# Nanobody mutations at the interface with a Clostridiales monooxygenase

The target was antibiotic biosynthesis monooxygenase from Clostridiales bacterium.

Target sequence: MLVLNVYYKVKPGKREEFYEAVAQSGVAEASRQEAGNIKYDYFRATDDPDLLLLIEHWKDQEAFDFHIQQPHFKELGSIKEEYVTDTNIMKLEG

Starting nanobody (VHH) sequence, numbered sequentially: QVQLQESGGGLVQAGGSLRLSCAASGSDIADLNMGWYRQAPGKQREFVAISNKNWTVEAGSVKGRFTISRDNAKNTVYLQMNSLEPEDTAVYYCNVYRKSKIYWGQGTQVTVSA

Computed backbone of the complex, before any changes:
């Protein structure tokens, strides 16, 4: 199982707007419906109002490689350009 | 700014079909994200389907039974609901995301009898 903890640093005051943009695009729901997806959930940092965590669990590397080719992955990239100032990815088990 | 009017709800027997419509005014919807959500009594509003300009997604609980579509010429989004079950009973809301704001319709009741 491939685990990614993706830390998004968001422009000050824009964390909720970023999350709403992602939610209303369908990116999260489309990602959860991929056959190789086990988990795809967003979490707010309680101590940093500009930090949003995405936890992704994928069956294996092939499942993740398929995910990054999808239109919804590319759309997330476009949304990030407007809102996210830094991305830090902690990859586990793979 | 954007106004949404749902229609097409009603009473239907289990196994039946309904088509919901959501007519938008005040903005062209062609490049906008539009969705369907539902709220059963005593429950939180839950996701049903989203139409992005390039693709659509329906919730896993309605996969294969419900289909979201749109007609940009009529500025309208639809939810085709097939093989309805009593668990689908809810008020159905459409929404649209525009300029960082969510606009909601007033909802249309769908009731599925056993």
């Amino acid at each position: 199982m491939l685990v990614l903890n993706v830390y998004y640093k968001v422009k000050p005051g824009k964390r909720e707007e970023f999350y709403e943009a992602v939610a209303q695009s369908g990116v999260a729901e489309a990602s959860r419906q991929e056959a190789g997806n086990i988990k795809y959930d967003y979490f707010r940092a309680t101590d940093d109002p500009d930090l949003l965590l995405l936890i992704e669990h994928w069956k294996d590397q092939e499942a993740f490689d398929f995910h990054i080719q999808q239109p919804h992955f590319k759309e997330l990239g476009s949304i990030k350009e407007e809102y996210v100032t830094d991305t830090n990815i902690m990859k586990l088990e793979g | 700014q954007v106004q949404l009017q749902e229609s097409g709800g009603g009473l239907v027997q289990a196994g039946g079909s309904l088509r919901l419509s959501c007519a938008a005014s005040g903005s062209d919807i062609a490049d906008l994200n539009m969705g369907w959500y539902r709220q059963a009594p005593g429950k939180q509003r839950e996701f049903v389907a989203i139409s992005n300009k390039n693709w659509t997604v329906e919730a896993g609980s309605v996969k294969g039974r419900f289909t979201i579509s749109r007609d940009n010429a009529k500025n309208t989004v639809y939810l085709q609901m097939n093989s309805l079950e009593p668990e689908d009973t809810a008020v159905y809301y459409c929404n649209v995301y525009r300029k960082s704001k969510i606009y909601w319709g007033q909802g249309t009741q769908v009731t599925v009898s056993a």

All structures and binding effects described here were computed, and none was observed experimentally.

## 1. A59K and Y97P

The binder carrying A59K and Y97P was predicted to bind far worse than the starting sequence, which remained the working design. In CDR2, A59 had only grazed target Q33, whereas Y97 in CDR3 had rested against target E20, A21 and Q24. The mutant could not be placed reliably on the target. Proline removes the aromatic ring and constrains the backbone, which may explain the loss, but its effect was not separated from that of the lysine.

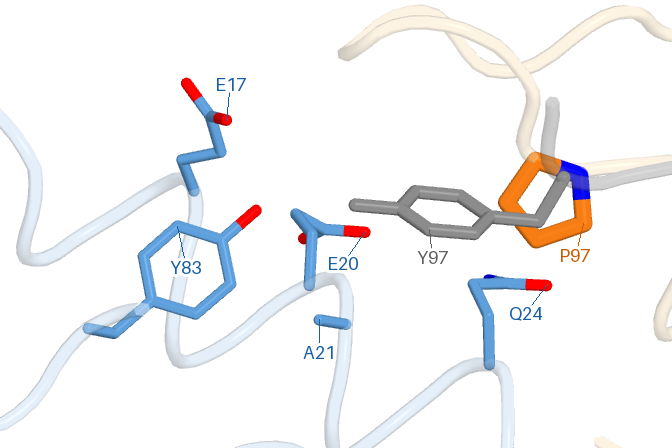
Y97P near target E20, A21 and Q24, with the mutant overlaid on the earlier pose (old side chain gray, new one orange, target residues blue). Each close-up shows one of several predicted models, with close polar atoms joined by dashes; some don't hold up in repeat predictions, and the text doesn't count them.

## 2. E58Q and I102V

Under E58Q and I102V, the modelled interface became neither appreciably stronger nor weaker, and neither mutation was kept. CDR2 position 58 hydrogen-bonded to target Q33 through its backbone, a contact that survived the loss of charge. In CDR3, I102 had touched target Q24, and the smaller, still hydrophobic valine touched both Q24 and E20.

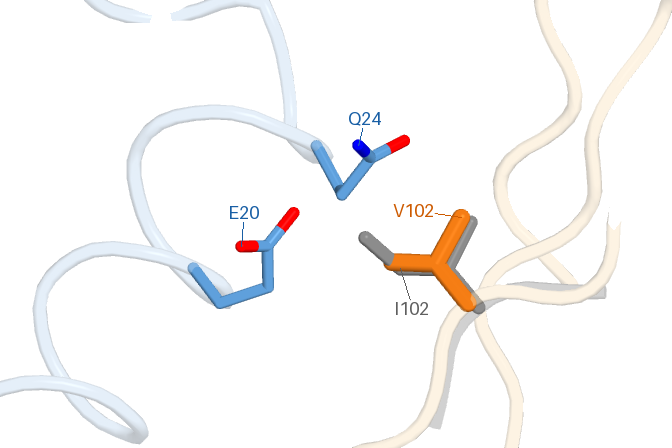
I102V beside target E20 and Q24.

## 3. W55G

Given W55G, the binder was expected to bind far worse, and the mutation was discarded. The CDR2 tryptophan had covered target G26, A30 and H72 and donated a hydrogen bond to target E75. With glycine, no dependable binding orientation emerged, suggesting that this large side chain had anchored the loop.

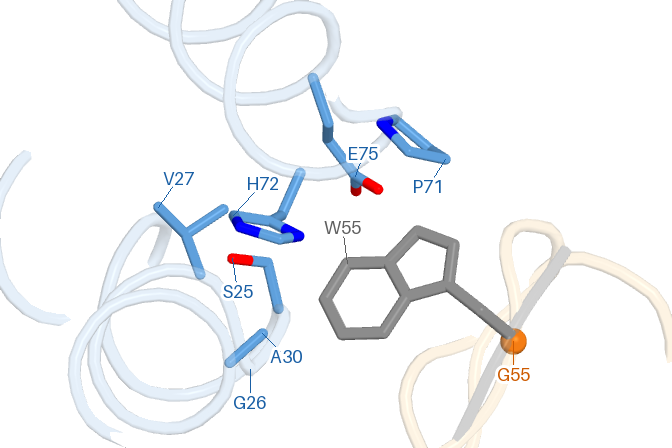
W55G overlaid on the earlier pose, near target G26, A30, H72 and E75.

## 4. W55Y and E58A

The predicted effect of W55Y with E58A was favorable, and this mutant became the working design. The tyrosine lay against target P71, H72 and E75 and hydrogen-bonded to the backbone of target S25, a partner that binder N52 gave up. A58 retained the backbone bond to target Q33, and binder V57 gained contact with target G26.

Tyrosine may have suited the site by offering an aromatic face and a well-placed hydroxyl. However, E58A also removed a negative charge near an acidic surface, so neither mutation could be credited alone.

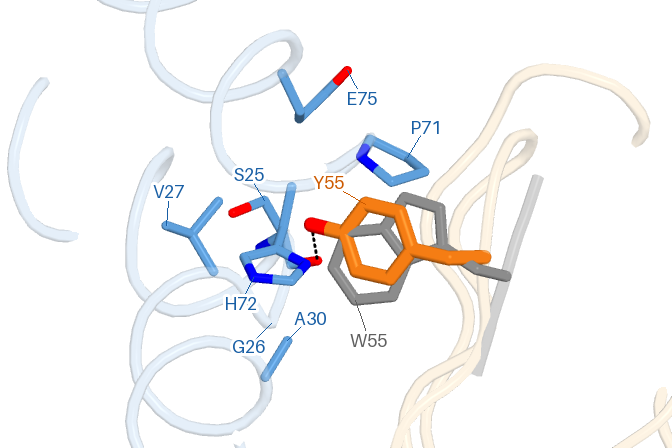
W55Y among target S25, P71, H72 and E75.

## 5. N52S

N52S was evaluated for its effect on binding, and the prediction was roughly neutral, so it was not adopted. N52 in CDR2 had contacted and hydrogen-bonded to target E75, while the shorter serine only brushed E75 and S25. Binder N33 and I50 gained contact with target S25, although N33 lost its bond to the target Q24 backbone. The bond from position 52 therefore appeared dispensable.

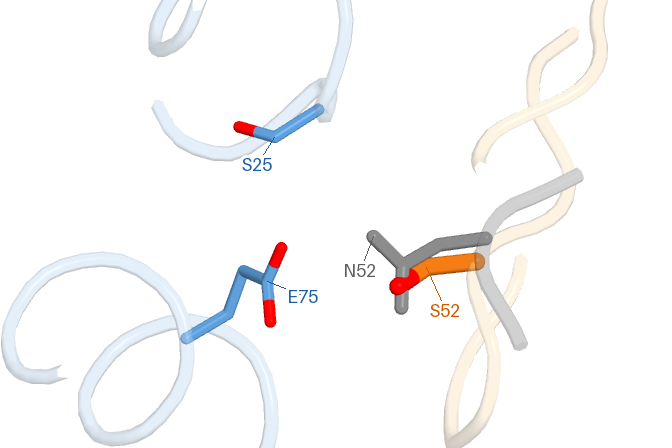
N52S beside target S25 and E75.

## 6. I102N

The binder carrying I102N was predicted to underperform the working design and was set aside. Asparagine replaced the nonpolar contacts with target E20 and Q24 by hydrogen bonds to the same residues. Elsewhere, binder I50 lost contact with target G26, and binder N52 switched its bond from target E75 to the S25 backbone. Exposed polar groups already bond to water, so the new bonds may not have repaid the loss of hydrophobic cover.

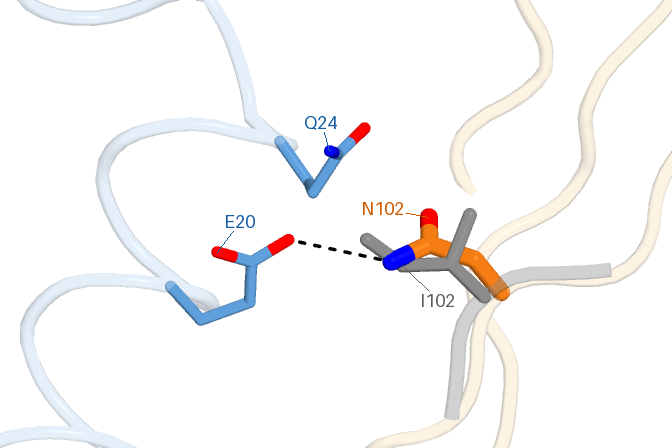
I102N beside target E20 and Q24.

## 7. N52Y

Under N52Y, the modelled interface became far weaker, and the working design was unchanged. Asparagine had fitted against target E75 and bonded to it, but the tyrosine mutant yielded no trustworthy complex. A rigid ring was probably too bulky for this part of CDR2.

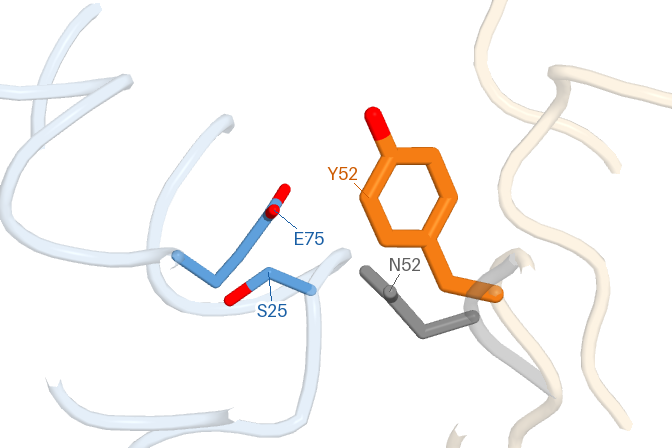
N52Y overlaid on the earlier pose, near target S25 and E75.

## 8. N52Q

Given N52Q, the binder was expected to bind about as well as before, and asparagine was retained. Glutamine preserved both the contact and the hydrogen bond with target E75, while binder Y55 added contact with target S25. The same neutral amide on a slightly longer side chain seemed to serve equally well.

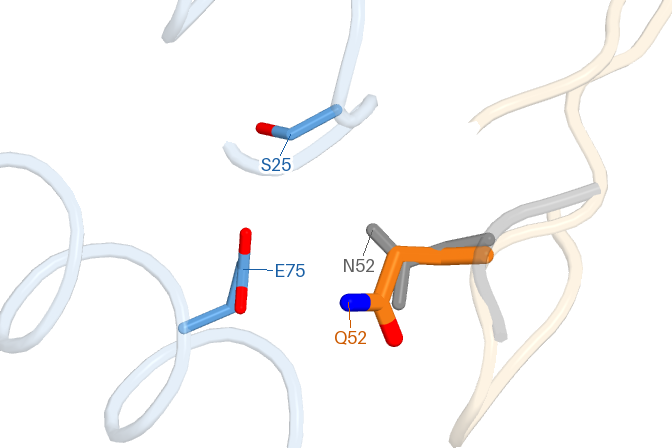
N52Q beside target S25 and E75.

## 9. N52R

The predicted effect of N52R was strongly unfavorable, and it was rejected. Arginine stayed against target E75 and replaced the hydrogen bond with a salt bridge, while binder I50 gained contact with target S25. These contacts did not explain the decline. Together with the serine, glutamine and tyrosine results, it suggested that position 52 accommodated modest, neutral side chains more readily than large ones.

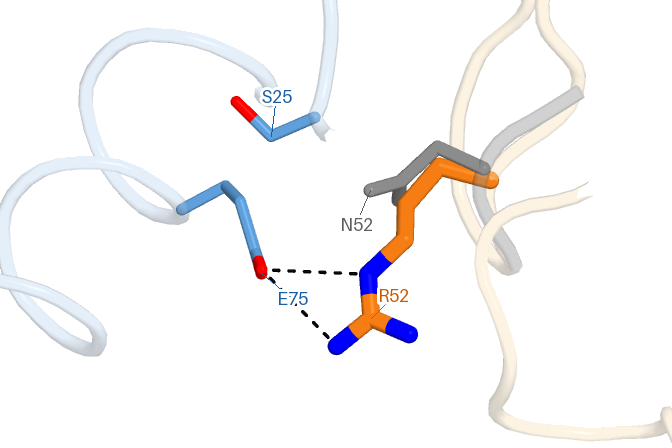
N52R beside target S25 and E75.

## 10. S100H

For S100H, the computed effect on binding was essentially neutral, and serine was kept. S100 in CDR3 had touched and hydrogen-bonded to target E17. Histidine maintained these interactions and also bonded to target Y83. Both polar side chains appeared adequate, and the added bond brought no clear advantage.

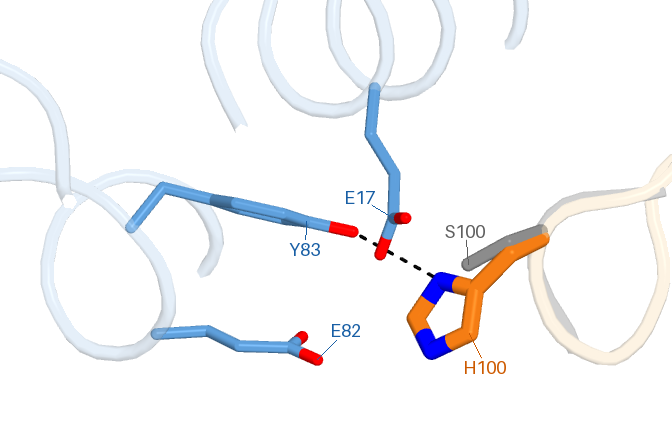
S100H near target E17, E82 and Y83.

## 11. I50V

The binder carrying I50V was predicted to outperform the working design and replaced it. I50 in CDR2 had contacted target Q24 and G26, whereas valine, one carbon smaller, met target S25. Framework residue Y37 of the binder gained contact with target Q24. Binder N33 in CDR1 lost its earlier interactions with Q24, bonded to it through its own backbone instead, and gained a bond to target E75 as binder N52 lost one.

The spread of these changes suggested that trimming the side chain let the binder settle differently against the target.

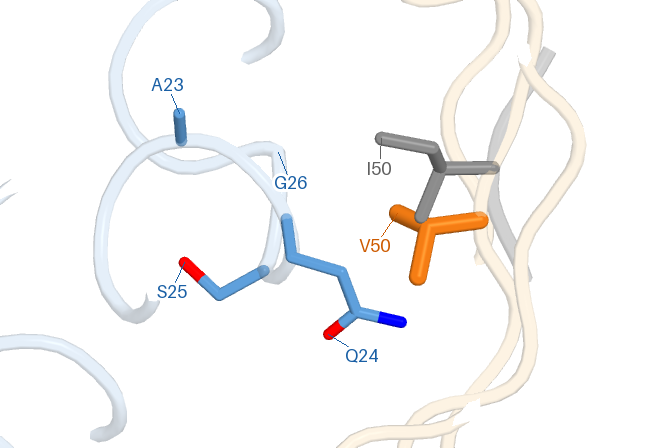
I50V near target A23, Q24, S25 and G26.

## 12. Y97F

Under Y97F, the modelled interface became far weaker, and the mutation was dropped. In the working design, Y97 now touched target A21 and hydrogen-bonded to target E82 and Y83. Phenylalanine lacks the hydroxyl and made only packing contacts, with target E20, A21 and Q24. Binder S100 shifted its bonding from target E82 to E17 and Y83, and binder Y37 and N95 lost packing against target Q24. A polar tip at position 97 thus appeared important for holding CDR3 in place.

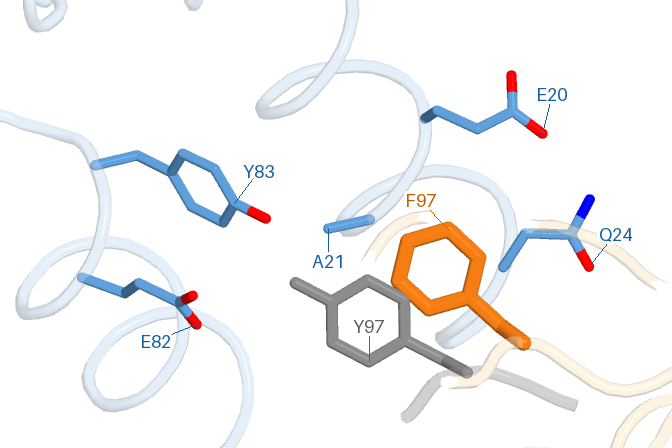
Y97F among target E20, A21, Q24, E82 and Y83.

## 13. Y97R

Given Y97R, the binder was expected to bind better, and this mutant became the working design. Arginine kept the contact with target A21 and replaced the hydrogen bonds to target E82 and Y83 with a salt bridge to E82. Binder V50 lost its contact with target S25. The aromatic ring was evidently not required: arginine's aliphatic stem could cover A21, and its charged end probably complemented the glutamate better than a hydroxyl had.

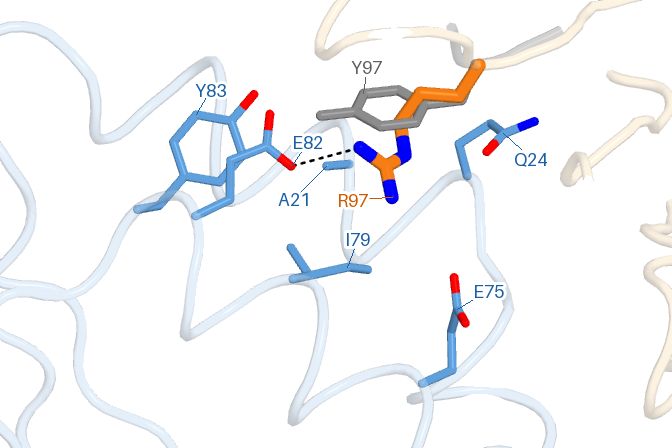
Y97R near target A21, E82 and Y83.

## 14. Y55M

The predicted effect of Y55M was strongly unfavorable, so tyrosine was retained. Methionine still touched target P71 and H72 but lost the contact with target E75 and the bond to the S25 backbone. Binder V57 also lost contact with target G26. Hydrophobic bulk alone seemed insufficient at position 55, where both tryptophan and tyrosine had supplied a flat ring and a hydrogen-bond donor.

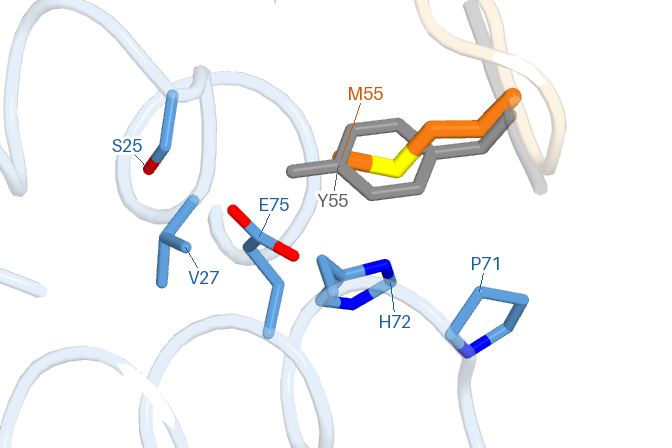
Y55M among target S25, P71, H72 and E75.

## 15. N52K

N52K was evaluated against the working design, and the prediction was unfavorable, so it was not kept. By this stage, N52 made only marginal contact with target E75. Lysine reached that glutamate and formed a salt bridge, yet, as with arginine, the pairing came with a decline. The cost of confining and partly dehydrating a long, charged side chain may have outweighed the attraction.

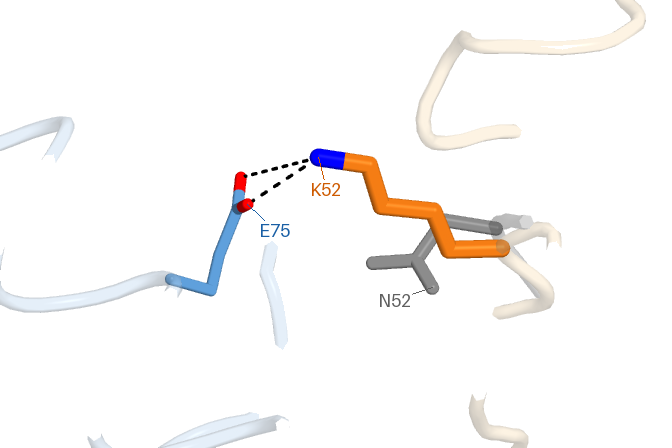
N52K beside target E75.

## 16. G35R

The binder carrying G35R was predicted to underperform the working design by a wide margin and was rejected. G35 in CDR1 had scarcely reached target Q24. Arginine pressed against Q24, bonded to the target A23 backbone and formed a salt bridge with target E29. Binder N33 and R97 gained contact with Q24, and binder N52 bonded to the target S25 backbone.

However, binder Y37 lost its packing and hydrogen bond with Q24, and N33 lost its bond to target E75. Filling the space left by glycine probably displaced these more useful interactions.

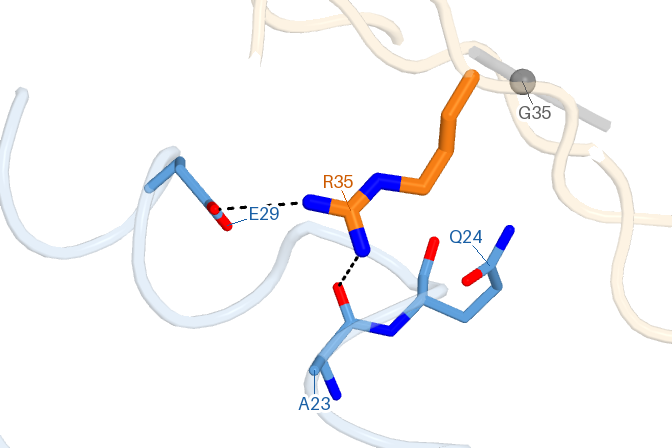
G35R among target A23, Q24 and E29.

## 17. V96A

Under V96A, the modelled interface became neither appreciably stronger nor weaker, and valine was retained. Both side chains at this CDR3 position made only glancing contact with target Q24. The neighboring binder R97 exchanged its salt bridge with target E82 for a hydrogen bond to Q24 and contact with I79, while binder S100 gained a backbone bond to E82. These exchanges may have offset one another.

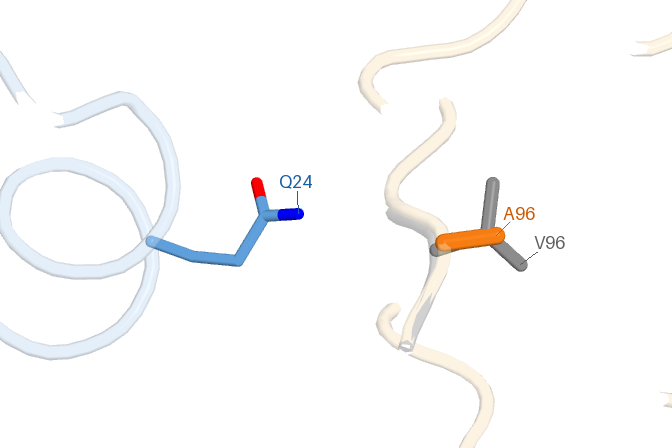
V96A beside target Q24.

## Final design and target preferences

The best design carried I50V, W55Y, E58A and Y97R. It was predicted to bind far better than the starting nanobody, and its interface was modelled with confidence.

Final sequence: QVQLQESGGGLVQAGGSLRLSCAASGSDIADLNMGWYRQAPGKQREFVAVSNKNYTVAAGSVKGRFTISRDNAKNTVYLQMNSLEPEDTAVYYCNVRRKSKIYWGQGTQVTVSA

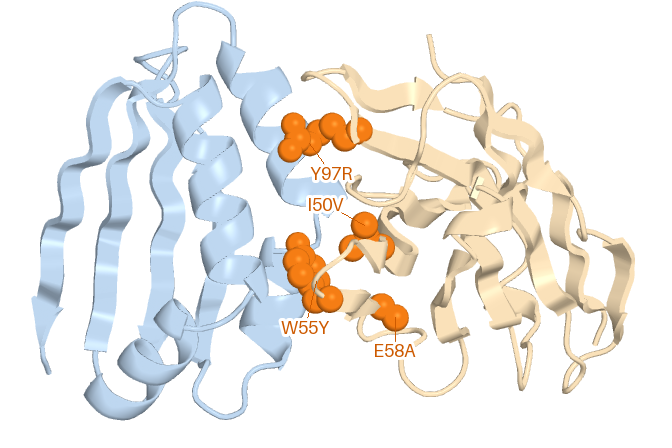
The final complex, with the target pale blue, the binder pale orange and the side chains that differ from the start shown as orange spheres.

The predictions favored a binder that surrounded Q24 on the target's largely helical, glutamate-rich surface. Binder N33, Y37 and N95 hydrogen-bonded to this residue, and I102 covered it and target E20. Binder F47 and V57 lay over target G26 and E29, while the backbones of binder A58 and G60 bonded to target Q33 and E29, respectively.

Among the mutated positions, the models favored an aromatic hydrogen-bond donor at binder position 55, with tyrosine fitting against target P71, H72 and E75. Position 97 called for a long side chain with a polar end that could reach target E82, preferably arginine. Valine was preferred to isoleucine at 50, and a hydrophobic residue to asparagine at 102. Position 52 accepted small or medium neutral polar residues, and positions 58, 96 and 100 tolerated the substitutions tried.

The predictions argued against glycine or methionine at 55, phenylalanine and possibly proline at 97, bulky or positively charged residues at 52, and arginine in place of G35. Despite the target's acidity, added positive charge improved predicted binding only at position 97, and new salt bridges or hydrogen bonds were not by themselves a sign of a better design.